The target was a predicted acetyltransferase from Bacillales.

Target sequence, possibly a single domain of the protein: MPISLVPILESEKTILRNLYSLYLHDLSKFSSMIDLGIDGSFKYESLDKFWDIDGISPYFIKLEGSIIGFILLLERPFLTEENDLVINDFFIINKYKGKGVAAQAAAKLFEAKQGQYFVIQVIENKRAVSFWRNLYIELNININEKQELIDGEQCLIQTFKI

Starting minibinder sequence: MSFKFEEYSFEELKKAYEFLVEILGLEADADSEEAVKRALRELAKEYNFLYKAIKIYLYEIKKAS

Structure prediction before any mutation:
Amino acid sequence: MPISLVPILESEKTILRNLYSLYLHDLSKFSSMIDLGIDGSFKYESLDKFWDIDGISPYFIKLEGSIIGFILLLERPFLTEENDLVINDFFIINKYKGKGVAAQAAAKLFEAKQGQYFVIQVIENKRAVSFWRNLYIELNININEKQELIDGEQCLIQTFKI
Amino acid sequence: MSFKFEEYSFEELKKAYEFLVEILGLEADADSEEAVKRALRELAKEYNFLYKAIKIYLYEIKKAS
Repeated sequence: MPISLVPILESEKTILRNLYSLYLHDLSKFSSMIDLGIDGSFKYESLDKFWDIDGISPYFIKLEGSIIGFILLLERPFLTEENDLVINDFFIINKYKGKGVAAQAAAKLFEAKQGQYFVIQVIENKRAVSFWRNLYIELNININEKQELIDGEQCLIQTFKI
Repeated sequence: MSFKFEEYSFEELKKAYEFLVEILGLEADADSEEAVKRALRELAKEYNFLYKAIKIYLYEIKKAS
């Protein structure tokens, strides 16, 4: 099943905005900050900044040429401390969940982007915690995982080198 | 906003704030602890991708100090 990651061009931002609306809908069960906009979509108002700031890198996840999700990668020079890469958002539409597609997309990312990775979940978001833990097992990635209290929220942090 | 900032000093919060406004091309005009906290909350609201990024950056600043 050929999975590819394709950098999202600024001219394609409307497509990404639509995908973010689906993603934010899913996240709204875990965050009171995520509200439906007056136009009936979950808004991501700052998408323009993705192409204005170096080190913010959105990718489509494509299956046989069809868009099925996206990844938002943060990298240098946006990141300035010890970590080289942060996977900020990882979304696959429901039709393709549970079919090994996420692991294939992550493998493509790791082939293209080597370095020290940092991934974080709020521990109360059990779906995200399970998603990442299963991904690391499926890809045989050795992680350092720790639980940290960050701004009053219990978080799980995984760091690993690719 | 979910940010409480209870475990961060004013110096740590101001460092995070100044970094984020610089990379966003904004002016860093908040100069008190409460103004910086308010500004960080507004950045997270206005730039949805920054909510998680602010958590990560605050964690890294605290760890580095």

All structures and outcomes below were computed predictions, not laboratory measurements.

Trial 1 changed binder phenylalanine 19 to lysine and asparagine 48 to leucine, and the design scored far above its parent, the starting sequence. Position 19 traded packing against target Thr80 for a hydrogen bond to the Leu79 backbone. Position 48 lost hydrogen bonds to target Lys43 and Ser46, kept Tyr44 and reached Leu24, suggesting that this site suited a nonpolar side chain. Neither replacement could be credited alone, and both entered the new parent.

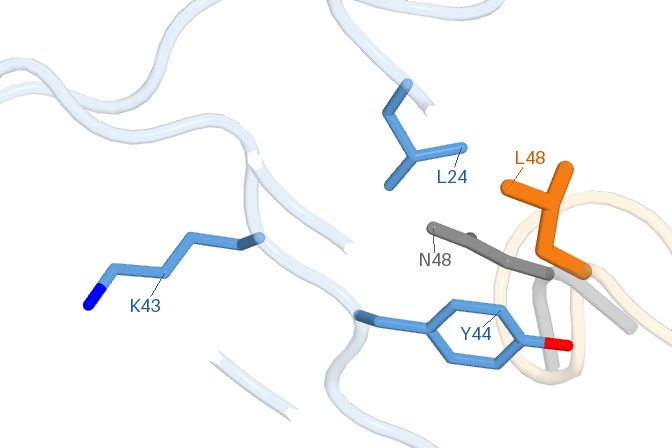
Asparagine 48 to leucine near target Leu24, Lys43 and Tyr44, with the old side chain gray, the new one orange and target residues blue. In every panel, a dashed line is a polar contact in that particular model; the text counts only contacts that most of the models share.

Trial 2, phenylalanine 3 to glutamate with glutamate 42 to glutamine, came out ahead in the prediction. Position 3 stopped touching target Asp151, while binder Phe5 and Glu7 gained contacts with it, so the binder loop may have settled more favorably. Position 42 had no stable target contact before or after. Both replacements were carried forward, their separate effects unknown.

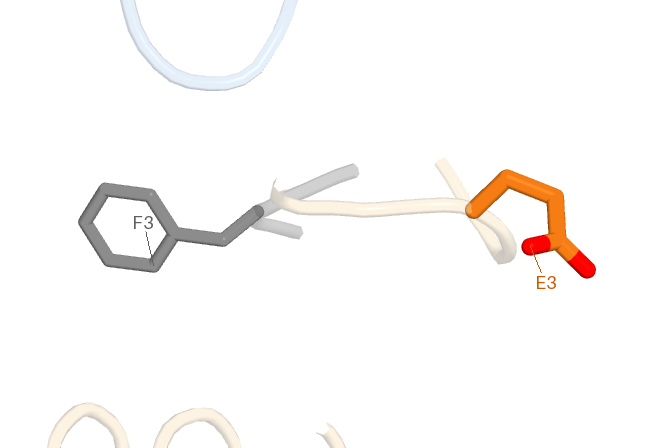
Phenylalanine 3 to glutamate, with the old binder laid onto the new pose and no target residue close enough to draw.

In trial 3, glutamate 60 to arginine gave a design predicted to bind far more weakly. Binder Glu60 had hydrogen-bonded to target Thr80, Asn83 and the Glu81 backbone while resting against Glu82. With arginine, the binder could not be placed reliably, probably because a longer, positive side chain could not reproduce that network.

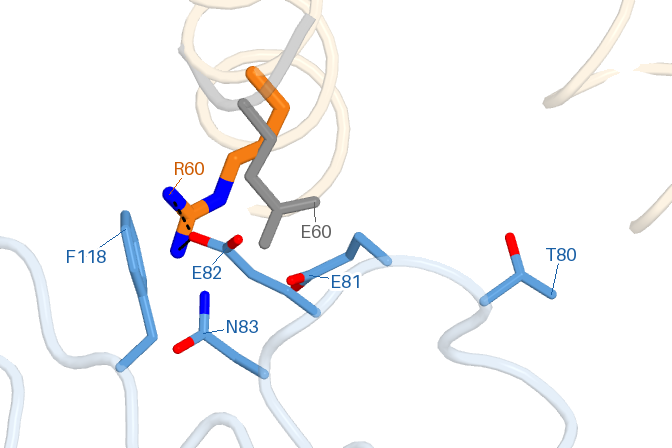
Glutamate 60 to arginine, with target Thr80 to Asn83 and Phe118.

Trial 4 combined tyrosine 8 to histidine with glutamate 60 to arginine and scored far below the parent. Both residues at position 8 only grazed the target around Leu149 and Ile150. Binder Arg60 lay against target Glu81 and Phe118 and formed a salt bridge with Asp84, which apparently did not make up for the glutamate's hydrogen bonds.

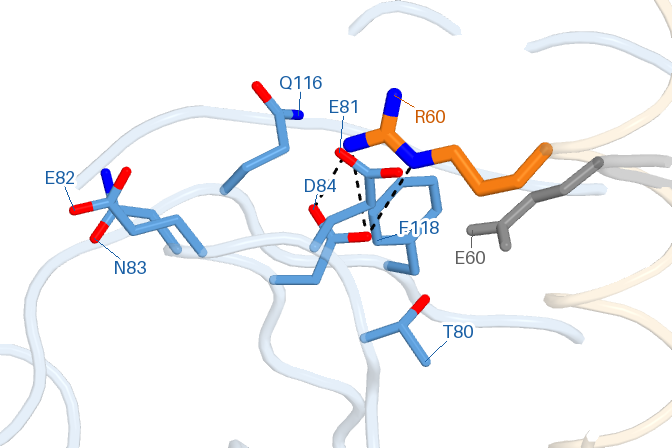
Glutamate 60 to arginine, with target Thr80 to Asp84, Gln116 and Phe118.

Trial 5, tyrosine 47 to leucine with glutamate 60 to serine, was expected to yield a much weaker binder. Binder Tyr47 had rested on target Ser46, and serine was probably too short to span the target loop that Glu60 held. No dependable binding arrangement emerged, and either replacement could have contributed.

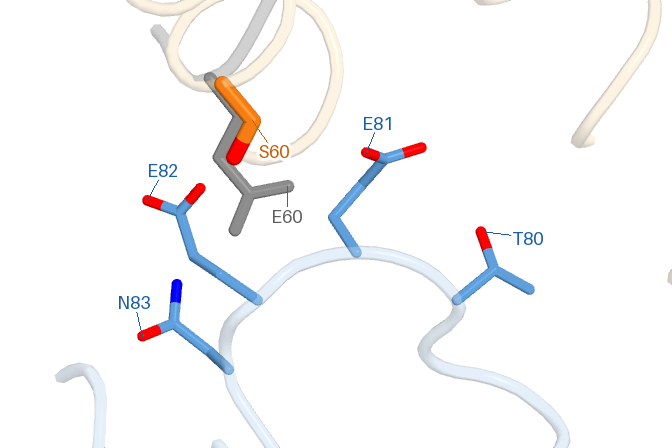
Glutamate 60 to serine, with target Thr80, Glu81, Glu82 and Asn83.

Lysine 63 to isoleucine, in trial 6, came out far behind in the prediction. Binder Lys63 had sat near the like charge of target Lys146, whereas isoleucine made no lasting contact. Removing a repulsion should ordinarily help, so these contacts did not explain the result.

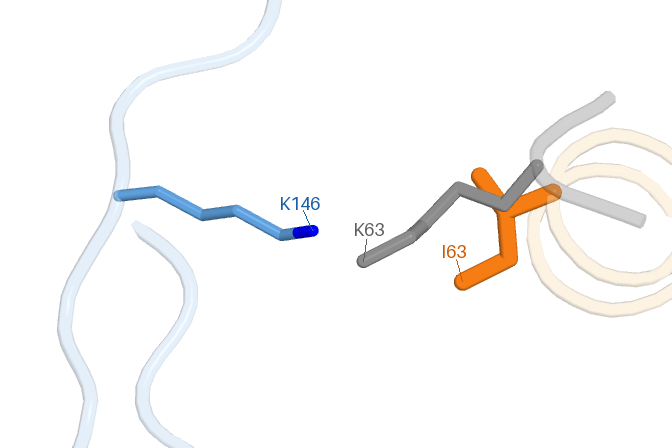
Lysine 63 to isoleucine, with target Lys146.

Trial 7 changed lysine 19 to tyrosine and tyrosine 59 to leucine, and the design was predicted to bind far worse. In the parent, Lys19 touched target Leu79 and formed a salt bridge with Glu81, while Tyr59 lay against target Phe118, Glu148 and Ile157. The variant's placement was uncertain, perhaps through loss of the charge pair, the broad ring at position 59, or both.

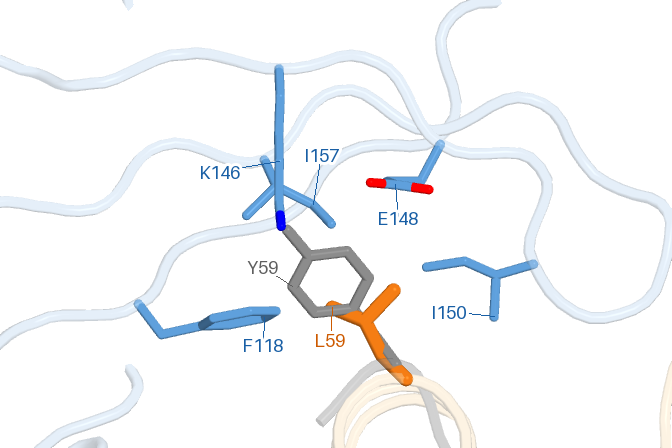
Tyrosine 59 to leucine, with target Phe118, Glu148, Ile150 and Ile157.

With glutamate 7 to glutamine, the design in trial 8 was predicted to bind more tightly. Binder Gln7 kept the hydrogen bonds to the backbone of target Asp151 and Gly152 and added one to that of Leu149. The amide probably suited this loop because it could donate hydrogen bonds and brought no negative charge near Asp151. This design became the parent.

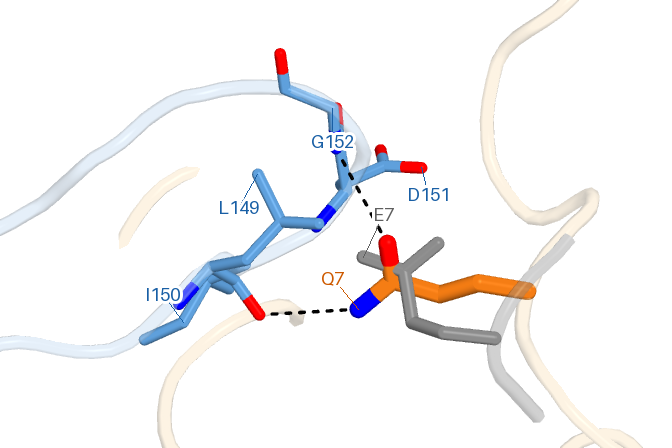
Glutamate 7 to glutamine, with target Leu149, Ile150, Asp151 and Gly152.

Trial 9 paired lysine 52 to phenylalanine with glutamate 60 to serine and scored far below the parent. Binder Lys52 had hydrogen-bonded to the backbone of target Asn88 and leaned on Ile120. A phenyl ring could not supply that bond, and the Glu60 network was altered too, so the lack of a reliable modelled complex could reflect either replacement.

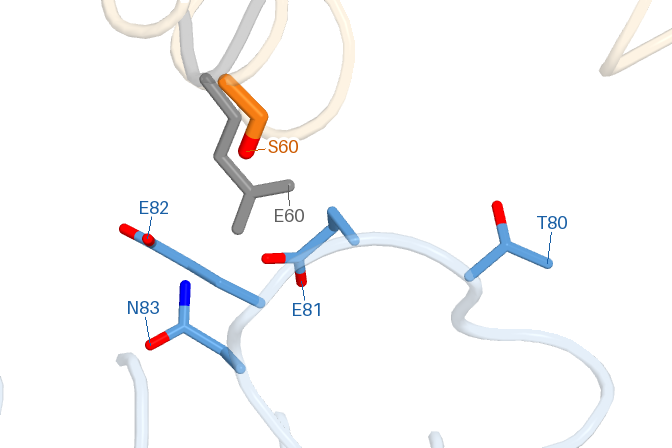
Glutamate 60 to serine, with the target loop from Thr80 to Asn83.

In trial 10, lysine 52 to serine with isoleucine 56 to valine came out far behind in the prediction. Binder Ser52 still hydrogen-bonded to target Asn88, and binder Val56 still met target Val86 and Phe118, but neither reached Ile120. Together, the shorter side chains probably left this nonpolar patch underfilled.

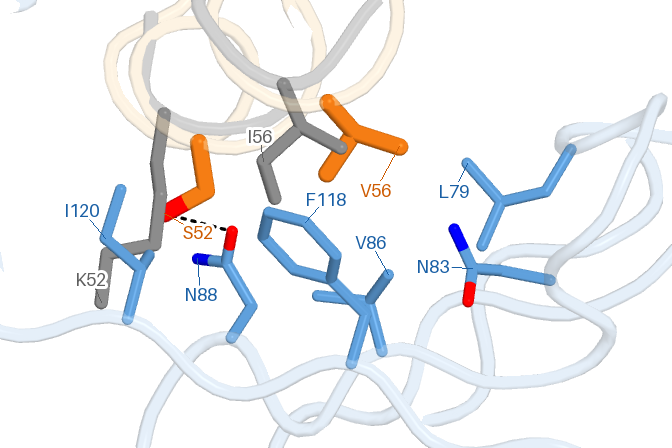
Lysine 52 to serine and isoleucine 56 to valine, with target Val86, Asn88, Phe118 and Ile120.

Trial 11 changed tyrosine 8 to glutamate, and a much weaker binder was expected. The tyrosine had packed against target Asp151. Glutamate hydrogen-bonded to that residue's backbone but brought two negative charges together, and binder Gln7 lost its own bond there. Repulsion plausibly outweighed the new contact.

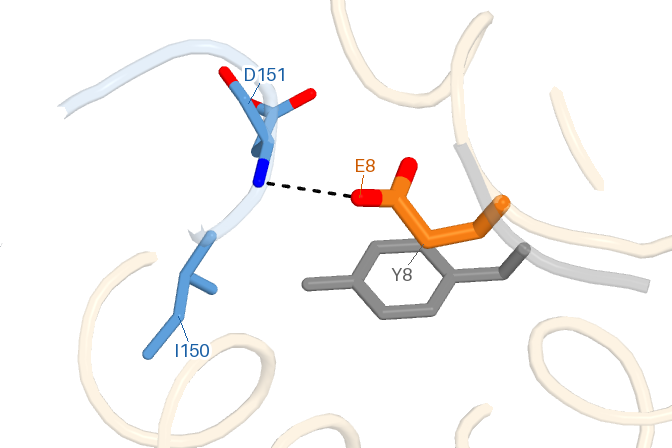
Tyrosine 8 to glutamate, with target Ile150 and Asp151.

Alanine 53 to tryptophan, in trial 12, scored about level with the parent and was not retained. Alanine had touched target Phe78 and Leu79; tryptophan met Leu74 and Phe78 and hydrogen-bonded to the latter's backbone. Binder Lys19, Leu20 and Ile23 meanwhile lost contact with target Leu79, so gains and losses may have cancelled.

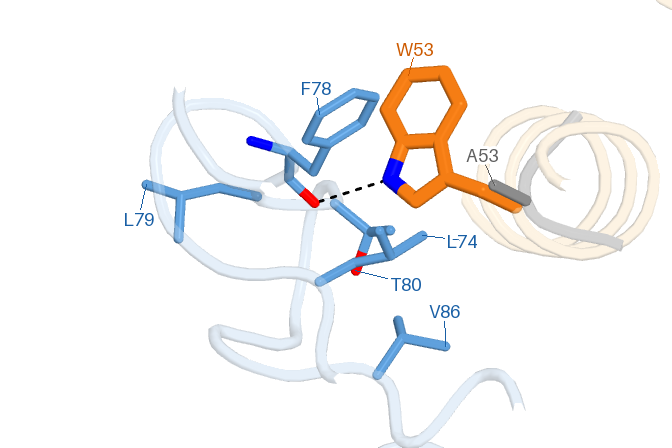
Alanine 53 to tryptophan, with target Leu74, Phe78 and Leu79.

Trial 13, tyrosine 51 to arginine, produced a design predicted to bind far worse. Arginine preserved the contact with target Met33 but lost the hydrogen bond to Asp151 and formed no salt bridge in its place. The rigid ring may have positioned a polar group in a way that the flexible chain could not.

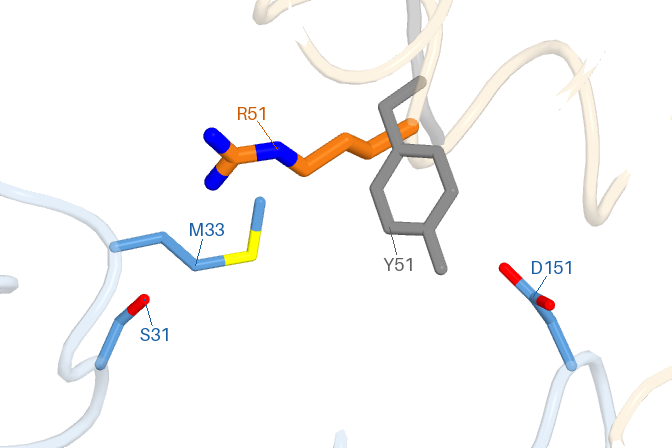
Tyrosine 51 to arginine, with target Ser31, Met33 and Asp151.

In trial 14, tyrosine 59 to arginine scored far below the parent. Arginine kept contact with target Phe118, Glu148 and Ile157 and formed a salt bridge with Glu148, but it lost Ile150 and approached the positive Lys146. This partly nonpolar surface with mixed charges appeared to favor a neutral ring.

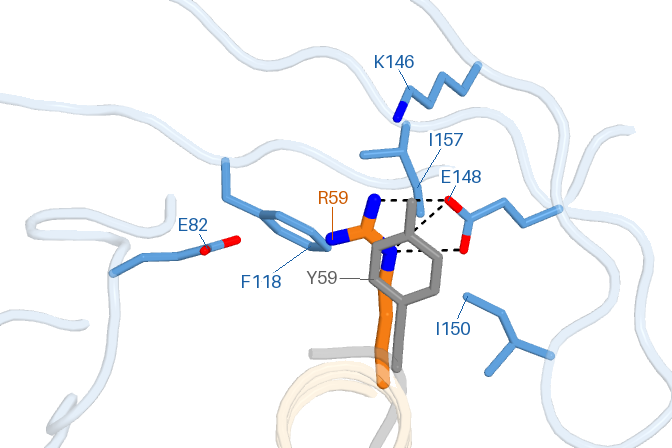
Tyrosine 59 to arginine, with target Phe118, Lys146, Glu148, Ile150 and Ile157.

Trial 15 changed phenylalanine 49 to tryptophan, and the design was predicted to bind more weakly. Both rings sat against target Tyr44, Phe50 and Ile56. Tryptophan also reached target Lys49, but the binder's backbone hydrogen bond to target Asn88 disappeared, suggesting that the extra bulk shifted the start of the binder's third helix.

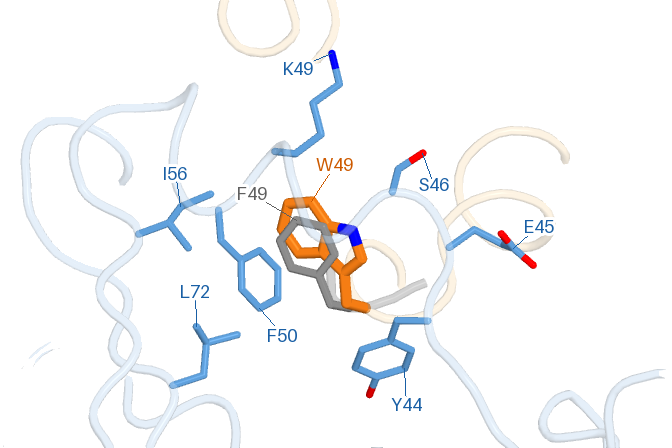
Phenylalanine 49 to tryptophan, with target Tyr44, Lys49, Phe50 and Ile56.

Tyrosine 8 to tryptophan and leucine 48 to aspartate, combined in trial 16, came out far behind in the prediction. Position 8 exchanged packing against target Asp151 for a hydrogen bond. Binder Asp48 kept target Tyr44 and gained hydrogen bonds to Glu45 and Ser46, but gave up the leucine's contacts with Met33 and Ile34. Lost nonpolar packing was a plausible cause, although neither replacement was tested alone.

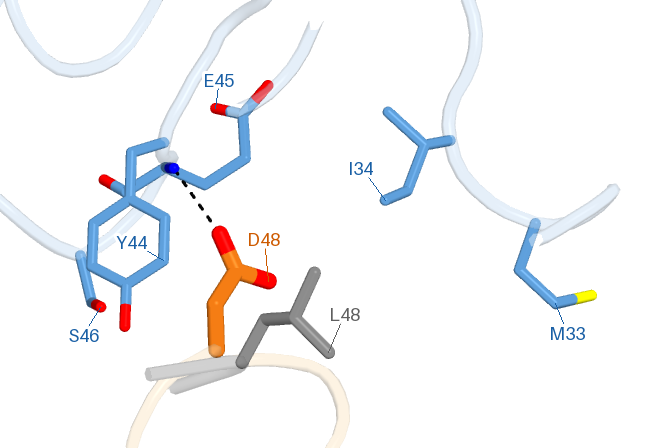
Leucine 48 to aspartate, with target Met33, Ile34, Tyr44, Glu45 and Ser46.

Trial 17, leucine 50 to isoleucine with glutamate 60 to alanine, was expected to give a far weaker binder. Binder Leu50 had rested on target Phe78, and the variant could not be positioned with confidence. Alanine could make none of the glutamate's side-chain hydrogen bonds, a likely cost, though the branching at position 50 may also have mattered.

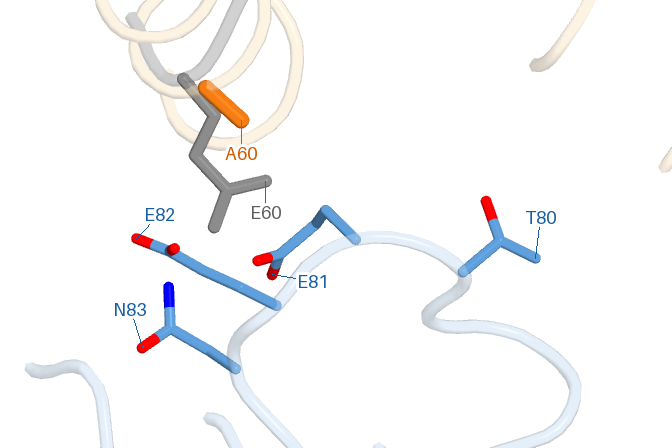
Glutamate 60 to alanine, with target Thr80, Glu81, Glu82 and Asn83.

In trial 18, tyrosine 57 to arginine scored far below the parent. Binder Tyr57 had lain along target Leu79, Thr80 and Glu81 and hydrogen-bonded to Glu81. Arginine gave no trustworthy complex, suggesting that a complementary charge could not stand in for the ring's fit against this acidic loop.

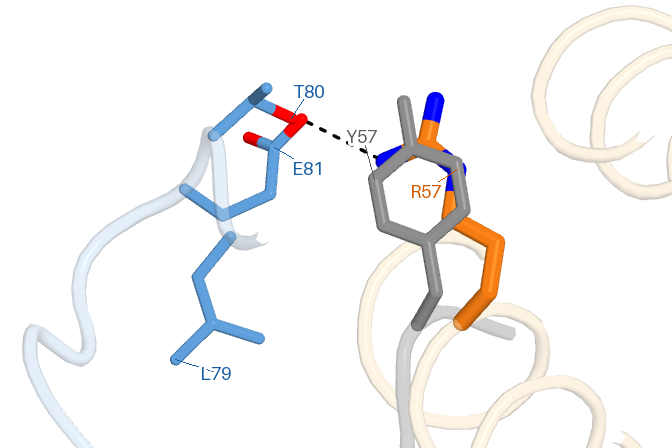
Tyrosine 57 to arginine, with target Leu79, Thr80 and Glu81.

Trial 19 changed tyrosine 57 to isoleucine, and the design was predicted to bind far more weakly. Isoleucine held none of the tyrosine's contacts, and binder Lys19, Leu20 and Ile23 lost target Leu79. Nonpolar character alone thus seemed insufficient without the reach of the ring and its hydroxyl.

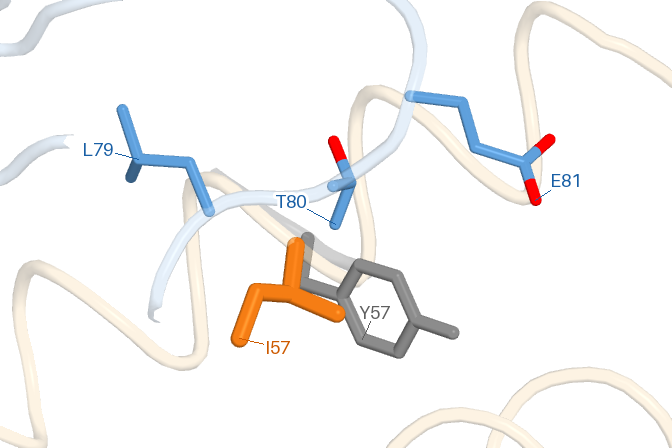
Tyrosine 57 to isoleucine, with target Leu79, Thr80 and Glu81.

The best design overall came from trial 8. It carried phenylalanine 3 to glutamate, glutamate 7 to glutamine, phenylalanine 19 to lysine, glutamate 42 to glutamine and asparagine 48 to leucine. It scored far above the starting design, and its interface was predicted with confidence.

Final sequence: MSEKFEQYSFEELKKAYEKLVEILGLEADADSEEAVKRALRQLAKEYLFLYKAIKIYLYEIKKAS

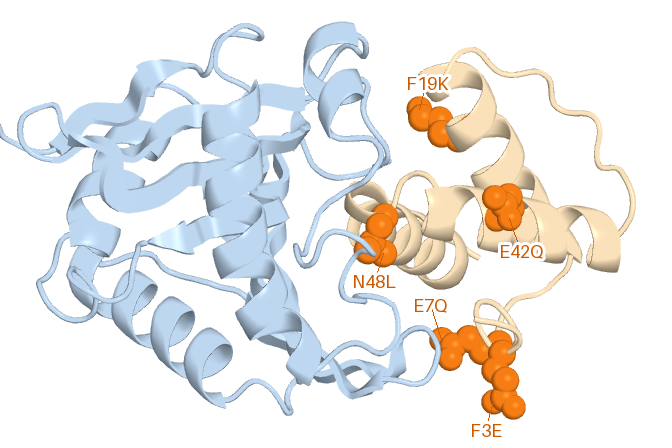
The whole final complex, with the target pale blue, the binder pale orange and side chains that differ from the start as orange spheres.

Overall, the predictions favored an interface carried by the binder's third helix, with well-fitted nonpolar side chains. These were leucine at 48 against target Met33, Ile34 and Tyr44, phenylalanine at 49 against target Tyr44, Phe50 and Ile56, and isoleucine at 56 against target Val86, Phe118 and Ile120. Lysine at 52 combined length with a hydrogen bond to target Asn88, although positions 48, 52 and 56 were changed only in pairs of replacements. Tyrosine was preferred at 51, 57 and 59. Glutamate at 60 held the target loop from Thr80 to Asn83, and every design without it fell far behind. Lysine was also preferred at 63, possibly for the salt bridge to target Glu82 seen in the final model.

Outside that helix, the predictions favored a neutral amide at binder position 7 and tyrosine at 8 beside target Asp151, with the first helix covering target Phe78 and Leu79. They disfavored acidic side chains directly against Asp151, arginine in place of the third helix's interface tyrosines or Glu60, shortening positions 52 and 56 together, and extra bulk at 49. A new salt bridge or hydrogen bond was no assurance of better predicted binding when it displaced existing contacts.